Side-chain substitutions in a minibinder against a DUF2150 protein

The starting design was a helical minibinder of 93 residues that could not be placed on its target with any confidence. That target was a DUF2150 domain-containing protein from Euryarchaeota, possibly a single domain of it. All structures and binding outcomes described here were predicted by computation, and none was measured.

Target sequence: MAPRKKKESASAQEEAPMKLFYIFYSQERWDNWINSLREADFEGGDDDDMPEGYQLLNGFNQDICIEVLKIIKLYQNNRFSKEESMNKLIEVEEIIMEQEVGEDMIELIAPMHFQLLVLFASAKKYLEGGYDEDIKALVKKGRSIDEENTEELLAIAAEIGANVINGKSCCGRYIKDSEDMGVFDEWLIQIETMNEAMGTLKNFDEEAGEVS

Starting binder sequence: SGKSKKKFIEFLEEVKENPDKLKEIMDQARELIESNKPSKSEKGILRALLKILEKVQAGDDEIFKEVSDIDDENHIFFVRYAEYIKYEIKKNQ

The predicted pose of the binder on its target:
């Protein structure tokens, strides 16, 4: 008998260190962000670029994006199967996207939920495969579609996002600097955030997992 | 997921059976579209929702089949903006 060893099941033994780290998004994590936003100052910041509250909201979006894309990194590194990855993604989506938002927060959270649609749709599209790899053509197609056709626009944006998750760069050159940003343009901004998050996660799970 | 589609269909069924509530929600949506509160993209979402509600008001039950056939992930913003409208109405009371 090997002294001081965990219970031995070959599959359980090999999975435990990585899975202990990867509590991607809990209800407690969500509640902590929401409570921080409730206490934040959205009116101040005379001398700075942005009031504290809007900085926190941007941080919330980025935190969600990074934690969701960790699921995909584990799939890419063969730690998760496609089915495990899809199940974890759905679990996180239930917490982030599906719970009712109170009247005090809806004006802040509804726009963020709108942006995050493309994150989840892109992650699912990447796992499913079969997306068009021509980002330039996809952007042109999305820009030709009426704003009211949000389902079609999201499907196109998700294919672009899947390409970014697969390692292609987007969307800085396509993002407008104008005040006339529509639905599709806002999703291109979120895809650019995803591109940055994938860069941040480049070495995730490559450095012996649990040591750092 | 399927939860957002179910929530949206339940919302449409609720307002179909309550014409005064349906009118109130539609009037609030129109007021939001004309205001400076929502962004241009949010106004697009509100207009798309308003078109669906107009079909419900007209008694066009085919809209329930149309909504049911759409991919689930595309319903979350209709659910969120229906919630937004309801909270705006509550604030004005």

Each variant carried one substitution and was compared with the parent sequence, meaning the best design up to that point.

The first variant, R47N, replaced an arginine in helix 3 of the binder, whose contacts were unknown for lack of a reliable pose. For the binder carrying R47N, the predicted association was disfavored relative to the parent sequence, which was retained. The variant had no dependable placement either, so contacts could not explain the result.

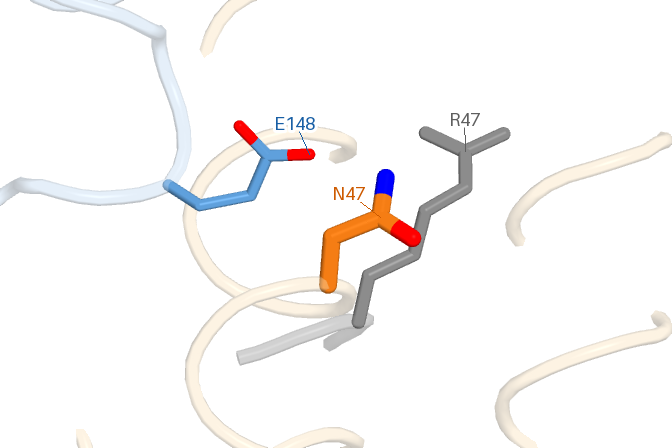
The R47N site near target Glu148, with the old side chain in gray, the new one in orange and the target in blue. Each close-up shows one of several predicted models, with close polar atoms joined by dashes; only those that persist from model to model count as bonds in the text.

A48V enlarged the neighboring alanine, which likewise had no assignable partners. In the presence of A48V, predicted binding appeared diminished, and alanine stayed. The pose remained uncertain. Valine generally suits a helix less well than alanine, which may have contributed.

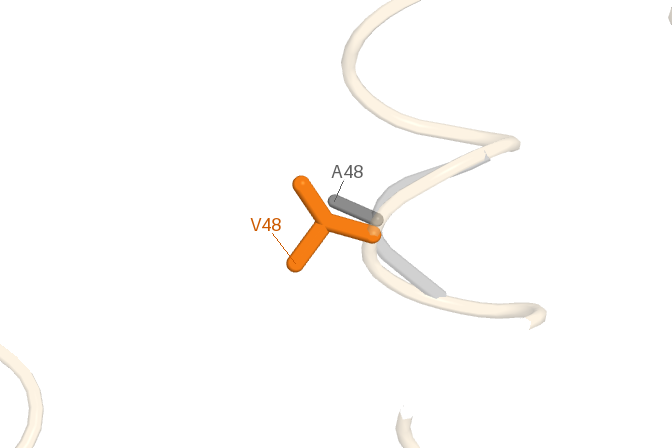
The A48V site with the two binders superimposed and no target residue near enough to be drawn.

Y87V exchanged a tyrosine in helix 5, also without defined contacts, for a smaller hydrophobic residue. Relative to the parent sequence, Y87V strengthened the modelled association and was carried forward. The binder now took up a credible pose, with Val87 resting against target Glu103 and Ile106. A compact side chain probably fitted this surface more easily than a bulky ring.

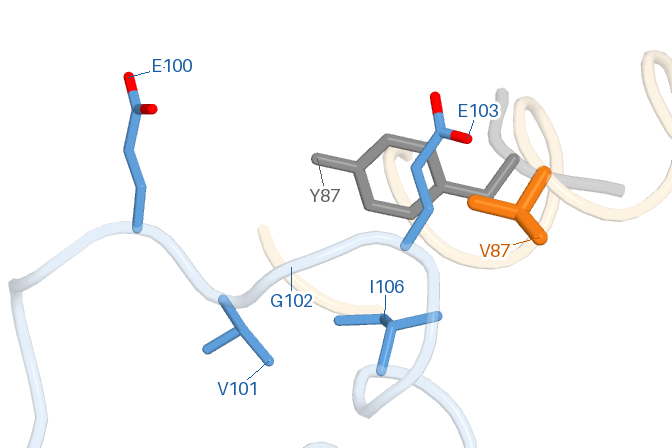
Y87V beside target Glu100, Val101, Gly102, Glu103 and Ile106.

R80Y altered another position in helix 5. Binder Arg80 hydrogen-bonded to the target backbone at Met97 and Gln99, lay against Val101, Ala110 and His113, and also bonded to that histidine. For the binder carrying R80Y, the computed association was strongly disfavored, and arginine was kept. No reliable pose remained. A rigid aromatic ring presumably could not reproduce the reach and hydrogen bonding of a long, positively charged side chain.

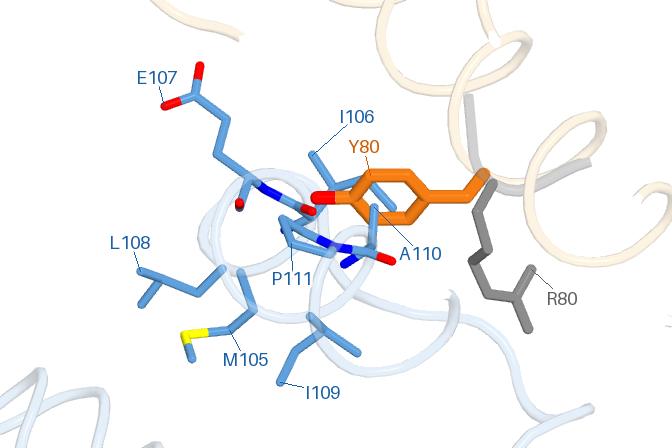
R80Y overlaid on the parent pose, beside the target stretch from Met105 to Pro111.

D71S changed a binder loop aspartate that sat close to the like charge of target Glu151. With D71S present, predicted binding appeared enhanced, and this variant became the parent sequence. Ser71 hydrogen-bonded to Glu151 through both its backbone and its side chain. Nearby, binder Asn74 gained a hydrogen bond to the same glutamate, and binder Glu73 met target Leu154. Replacing a repelling charge with a small hydrogen-bond donor likely let the loop settle against the target.

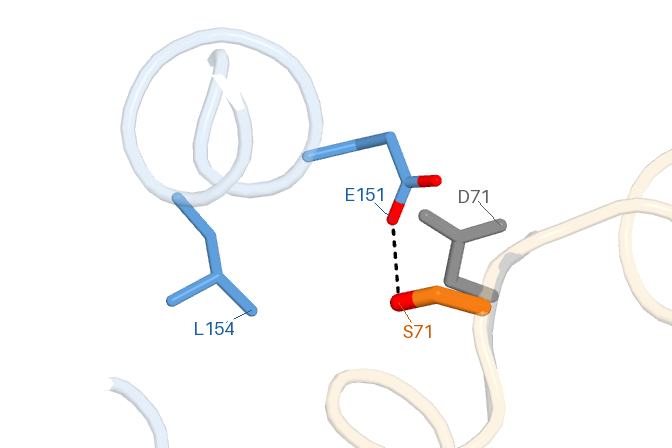
D71S with target Glu151 and Leu154.

S41I placed a branched hydrophobic residue in helix 3. Binder Ser41 had touched target Phe114, Gly182, Val183 and Glu186, with a hydrogen bond to the last. Relative to the parent sequence, S41I greatly weakened the predicted association and was dropped. The binder could no longer be positioned with confidence, which suggested that this closely surrounded site had no room for isoleucine.

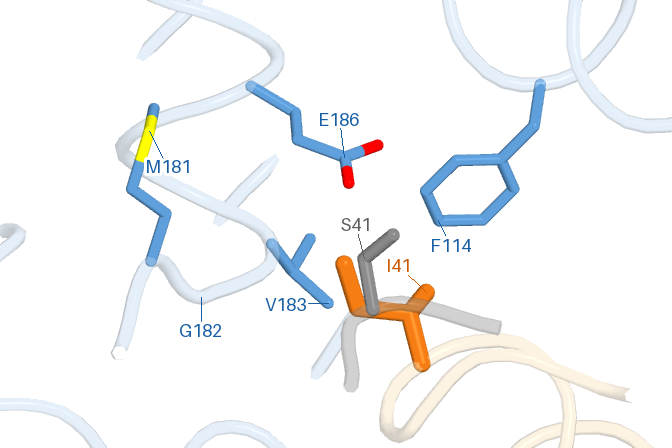
S41I among target Phe114, Met181, Gly182, Val183 and Glu186.

I70K introduced a positive charge in the binder loop, where Ile70 only grazed target Glu151. For the binder carrying I70K, the modelled association was disfavored, so isoleucine remained. Lys70 did lie against Glu151 and form a salt bridge with it, but binder Ser71 lost its backbone hydrogen bond to that residue, and binder Glu73 lost contact with target Leu117. The new charge pair apparently did not repay the disturbance to its neighbors.

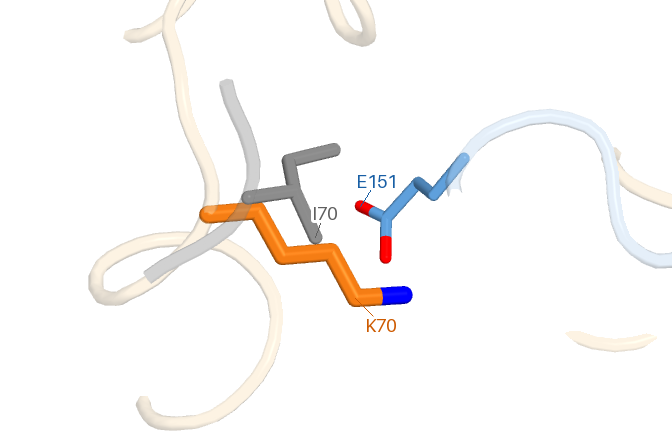
I70K next to target Glu151.

S71H replaced the loop serine whose backbone and hydroxyl both bonded to target Glu151. In the presence of S71H, computed binding appeared diminished, and serine was retained. His71 made only glancing contact with Glu151. The hydrogen bond from binder Asn74 to that glutamate also disappeared, as did the contact between binder Glu73 and target Leu154. Being uncharged was evidently not enough at this position, which seemed to need a small residue as well.

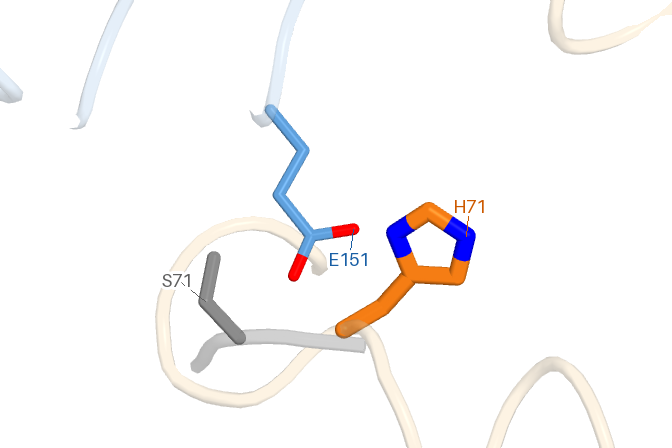
S71H near target Glu151, with the two binders superimposed.

N74M substituted methionine for a helix 5 asparagine that touched and hydrogen-bonded to target Glu151. Relative to the parent sequence, N74M strengthened the predicted association and was adopted. Met74 spread across target Thr150, Glu151 and Leu154. Binder Glu73 reached target Phe120, binder Arg80 reached target Ile106, and binder Tyr81 bonded to the backbone of target Ala110. The broader packing probably outweighed the hydrogen bonds given up, including that of the Ser71 backbone, and the lost contact of Glu73 with target Leu154.

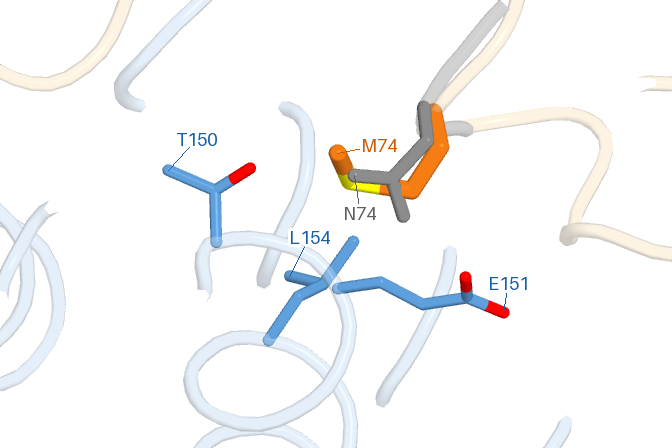
N74M with target Thr150, Glu151 and Leu154.

E73S shortened and neutralized the adjacent binder residue. Glu73 lay near the like charge of target Glu93, but it also contacted Leu117, Phe120, Ala121 and Lys124, forming a salt bridge with the lysine. For the binder carrying E73S, the predicted association was heavily disfavored, and the substitution was discarded. Ser73 merely brushed target Leu117 and Leu154. Binder Ser4 lost its hydrogen bonds to target Glu98, and Met74 parted from target Leu154, although binder Glu42 and Ser71 gained contacts. Losing the salt bridge likely cost more than relieving the repulsion returned.

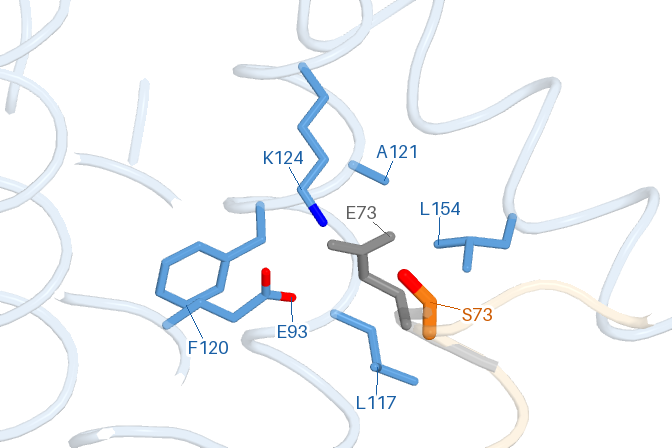
E73S among target Glu93, Leu117, Phe120, Ala121, Lys124 and Leu154.

R80K conserved the charge of binder Arg80, which now lay against target Val101, Ile106, Ala110 and His113 while bonding to His113 and the backbone of Met97 and Gln99. With R80K present, modelled binding appeared diminished, and arginine again stayed. Lys80 kept the backbone bonds and still touched His113, but lost the hydrogen bond to it and the remaining packing. Binder Tyr81 also let go of target Ala110, while binder Phe77 gained contact with target Phe114. An amino group thus seemed to do only part of the work of the broad guanidinium group.

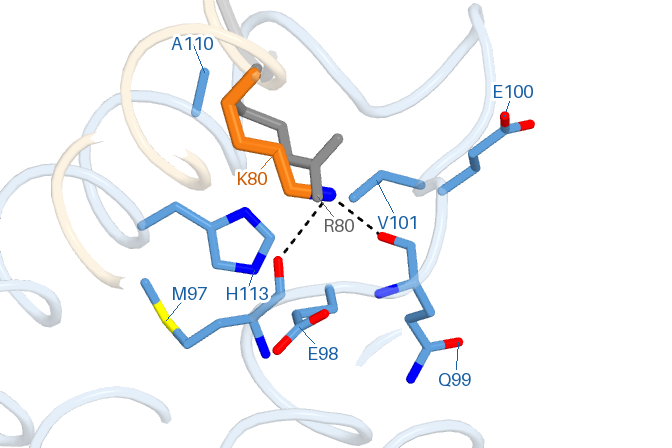
R80K with target Met97 through Val101, Ala110 and His113.

E83L removed a helix 5 glutamate that stood close to another acid, target Glu100. Relative to the parent sequence, E83L sharply weakened the computed association and was not kept. The variant had no trustworthy pose. The contacts did not explain this outcome, since removing a repulsion would ordinarily be expected to help.

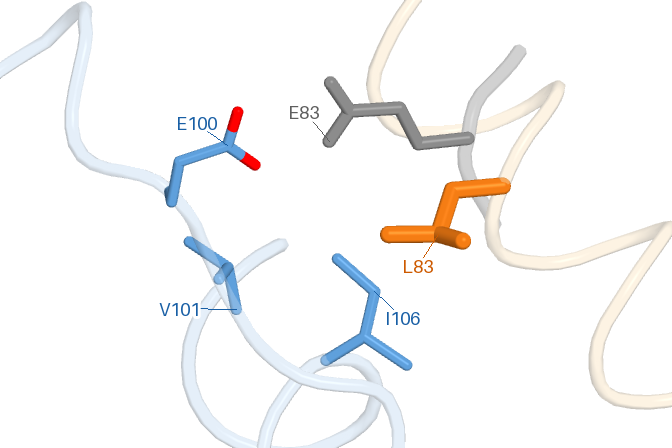
E83L near target Glu100, Val101 and Ile106.

S41G removed the side chain of binder Ser41, which at this stage touched target Phe114, Gly182, Val183 and Glu186 and shared a backbone hydrogen bond with Met181. For the binder carrying S41G, the predicted association was favored, and the variant became the parent sequence. The Gly41 backbone bonded to target Glu186, as did binder Ser39. Binder Glu42 met target Pro111, and Ser71 recovered its backbone bond to target Glu151. Glycine usually destabilizes a helix, but here it may have allowed a closer fit, consistent with the poor showing of isoleucine.

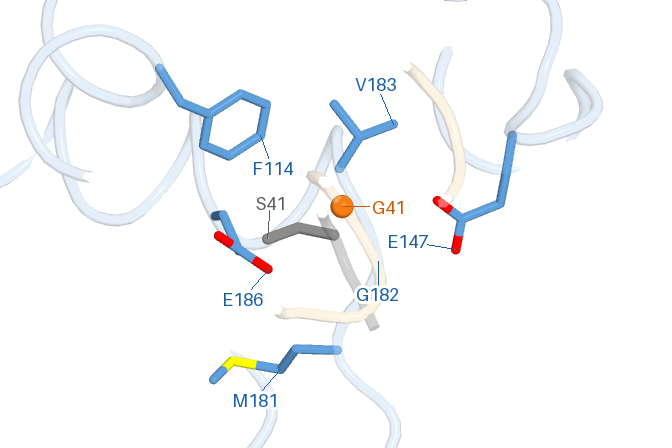
S41G with target Phe114, Glu147, Met181, Gly182, Val183 and Glu186.

F77I exchanged an aromatic side chain for an aliphatic one in helix 5, where binder Phe77 rested on target Phe114 and Leu117. In the presence of F77I, predicted binding appeared enhanced, and the substitution was carried forward. Ile77 kept both partners and added target His113, although binder Ile76 lost its contact with Leu117. The branched side chain probably matched the shape of this largely hydrophobic patch better than the flat ring.

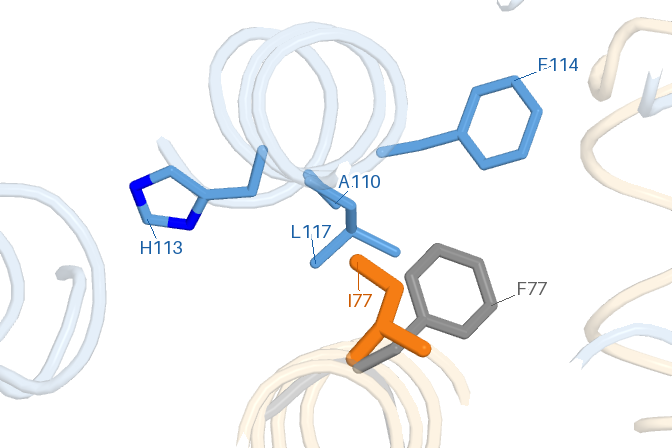
F77I beside target Ala110, His113, Phe114 and Leu117.

E73D shortened binder Glu73 while preserving its charge. The glutamate still contacted target Leu117, Phe120 and Ala121 and paired with Lys124. Relative to the parent sequence, E73D did not appreciably alter the modelled association, so glutamate was retained. Asp73 kept the salt bridge, the Leu117 contact and the proximity to target Glu93, but shed the other packing, and binder Met74 lost target Leu154. Taken with the serine variant, this suggested that charge mattered more here than length.

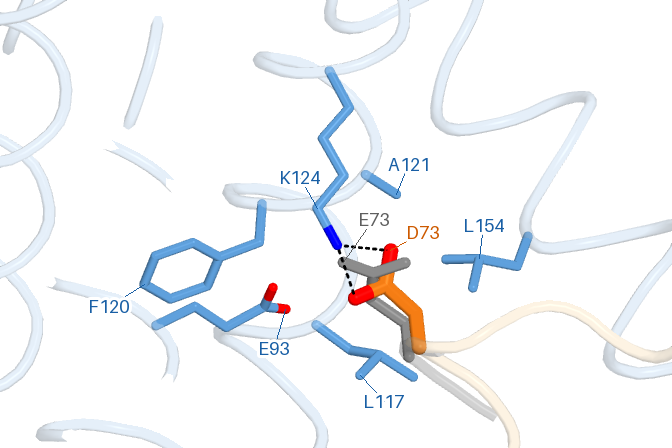
E73D among target Glu93, Leu117, Phe120, Ala121, Lys124 and Leu154.

The best design overall carried S41G/D71S/N74M/F77I/Y87V. It ranked far above the starting design in predicted binding, and its interface was modelled with confidence.

Final binder sequence: SGKSKKKFIEFLEEVKENPDKLKEIMDQARELIESNKPSKGEKGILRALLKILEKVQAGDDEIFKEVSDISDEMHIIFVRYAEYIKVEIKKNQ

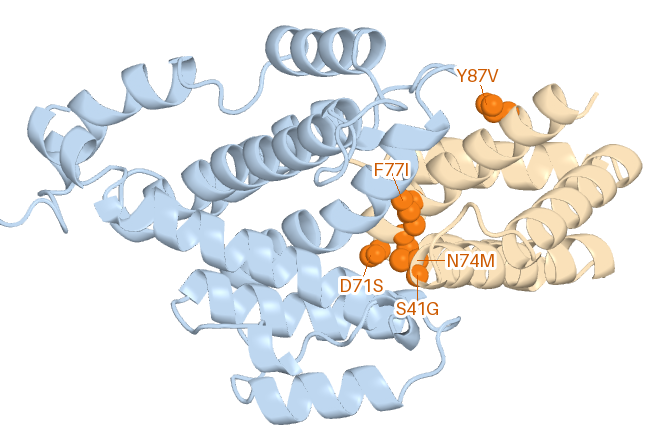
The whole final complex, with the target in pale blue, the binder in pale orange and the side chains that differ from the start as orange spheres.

For this target, the predictions favored an interface carried mainly by binder helix 5. They called for arginine at position 80, bonding to target His113 and the backbone of Met97 and Gln99, and an acid at 73, paired with target Lys124. Nonaromatic hydrophobic residues were preferred at the packing sites tested: methionine at 74 against target Thr150 and Leu154, isoleucine at 77 against Phe114 and Leu117, and valine at 87 against Ile106. Outside that helix, small residues were favored where the binder backbone met target acids, with glycine at 41 by Glu186 and serine at 71 by Glu151. Binder Lys3, Lys51, Lys90 and Lys91 paired with target Glu94, Glu148, Glu103 and Glu107, respectively, though no variant tested their contribution.

The predictions argued against bulk at binder positions 41 and 71, an acid at 71, loss of the acid at 73, and tyrosine or lysine at 80. They also disfavored Asn47 and Val48, although without a pose to show why. Charge complementarity alone was an incomplete guide, since both adding a salt bridge with Lys70 and removing a like charge with Leu83 lowered predicted binding.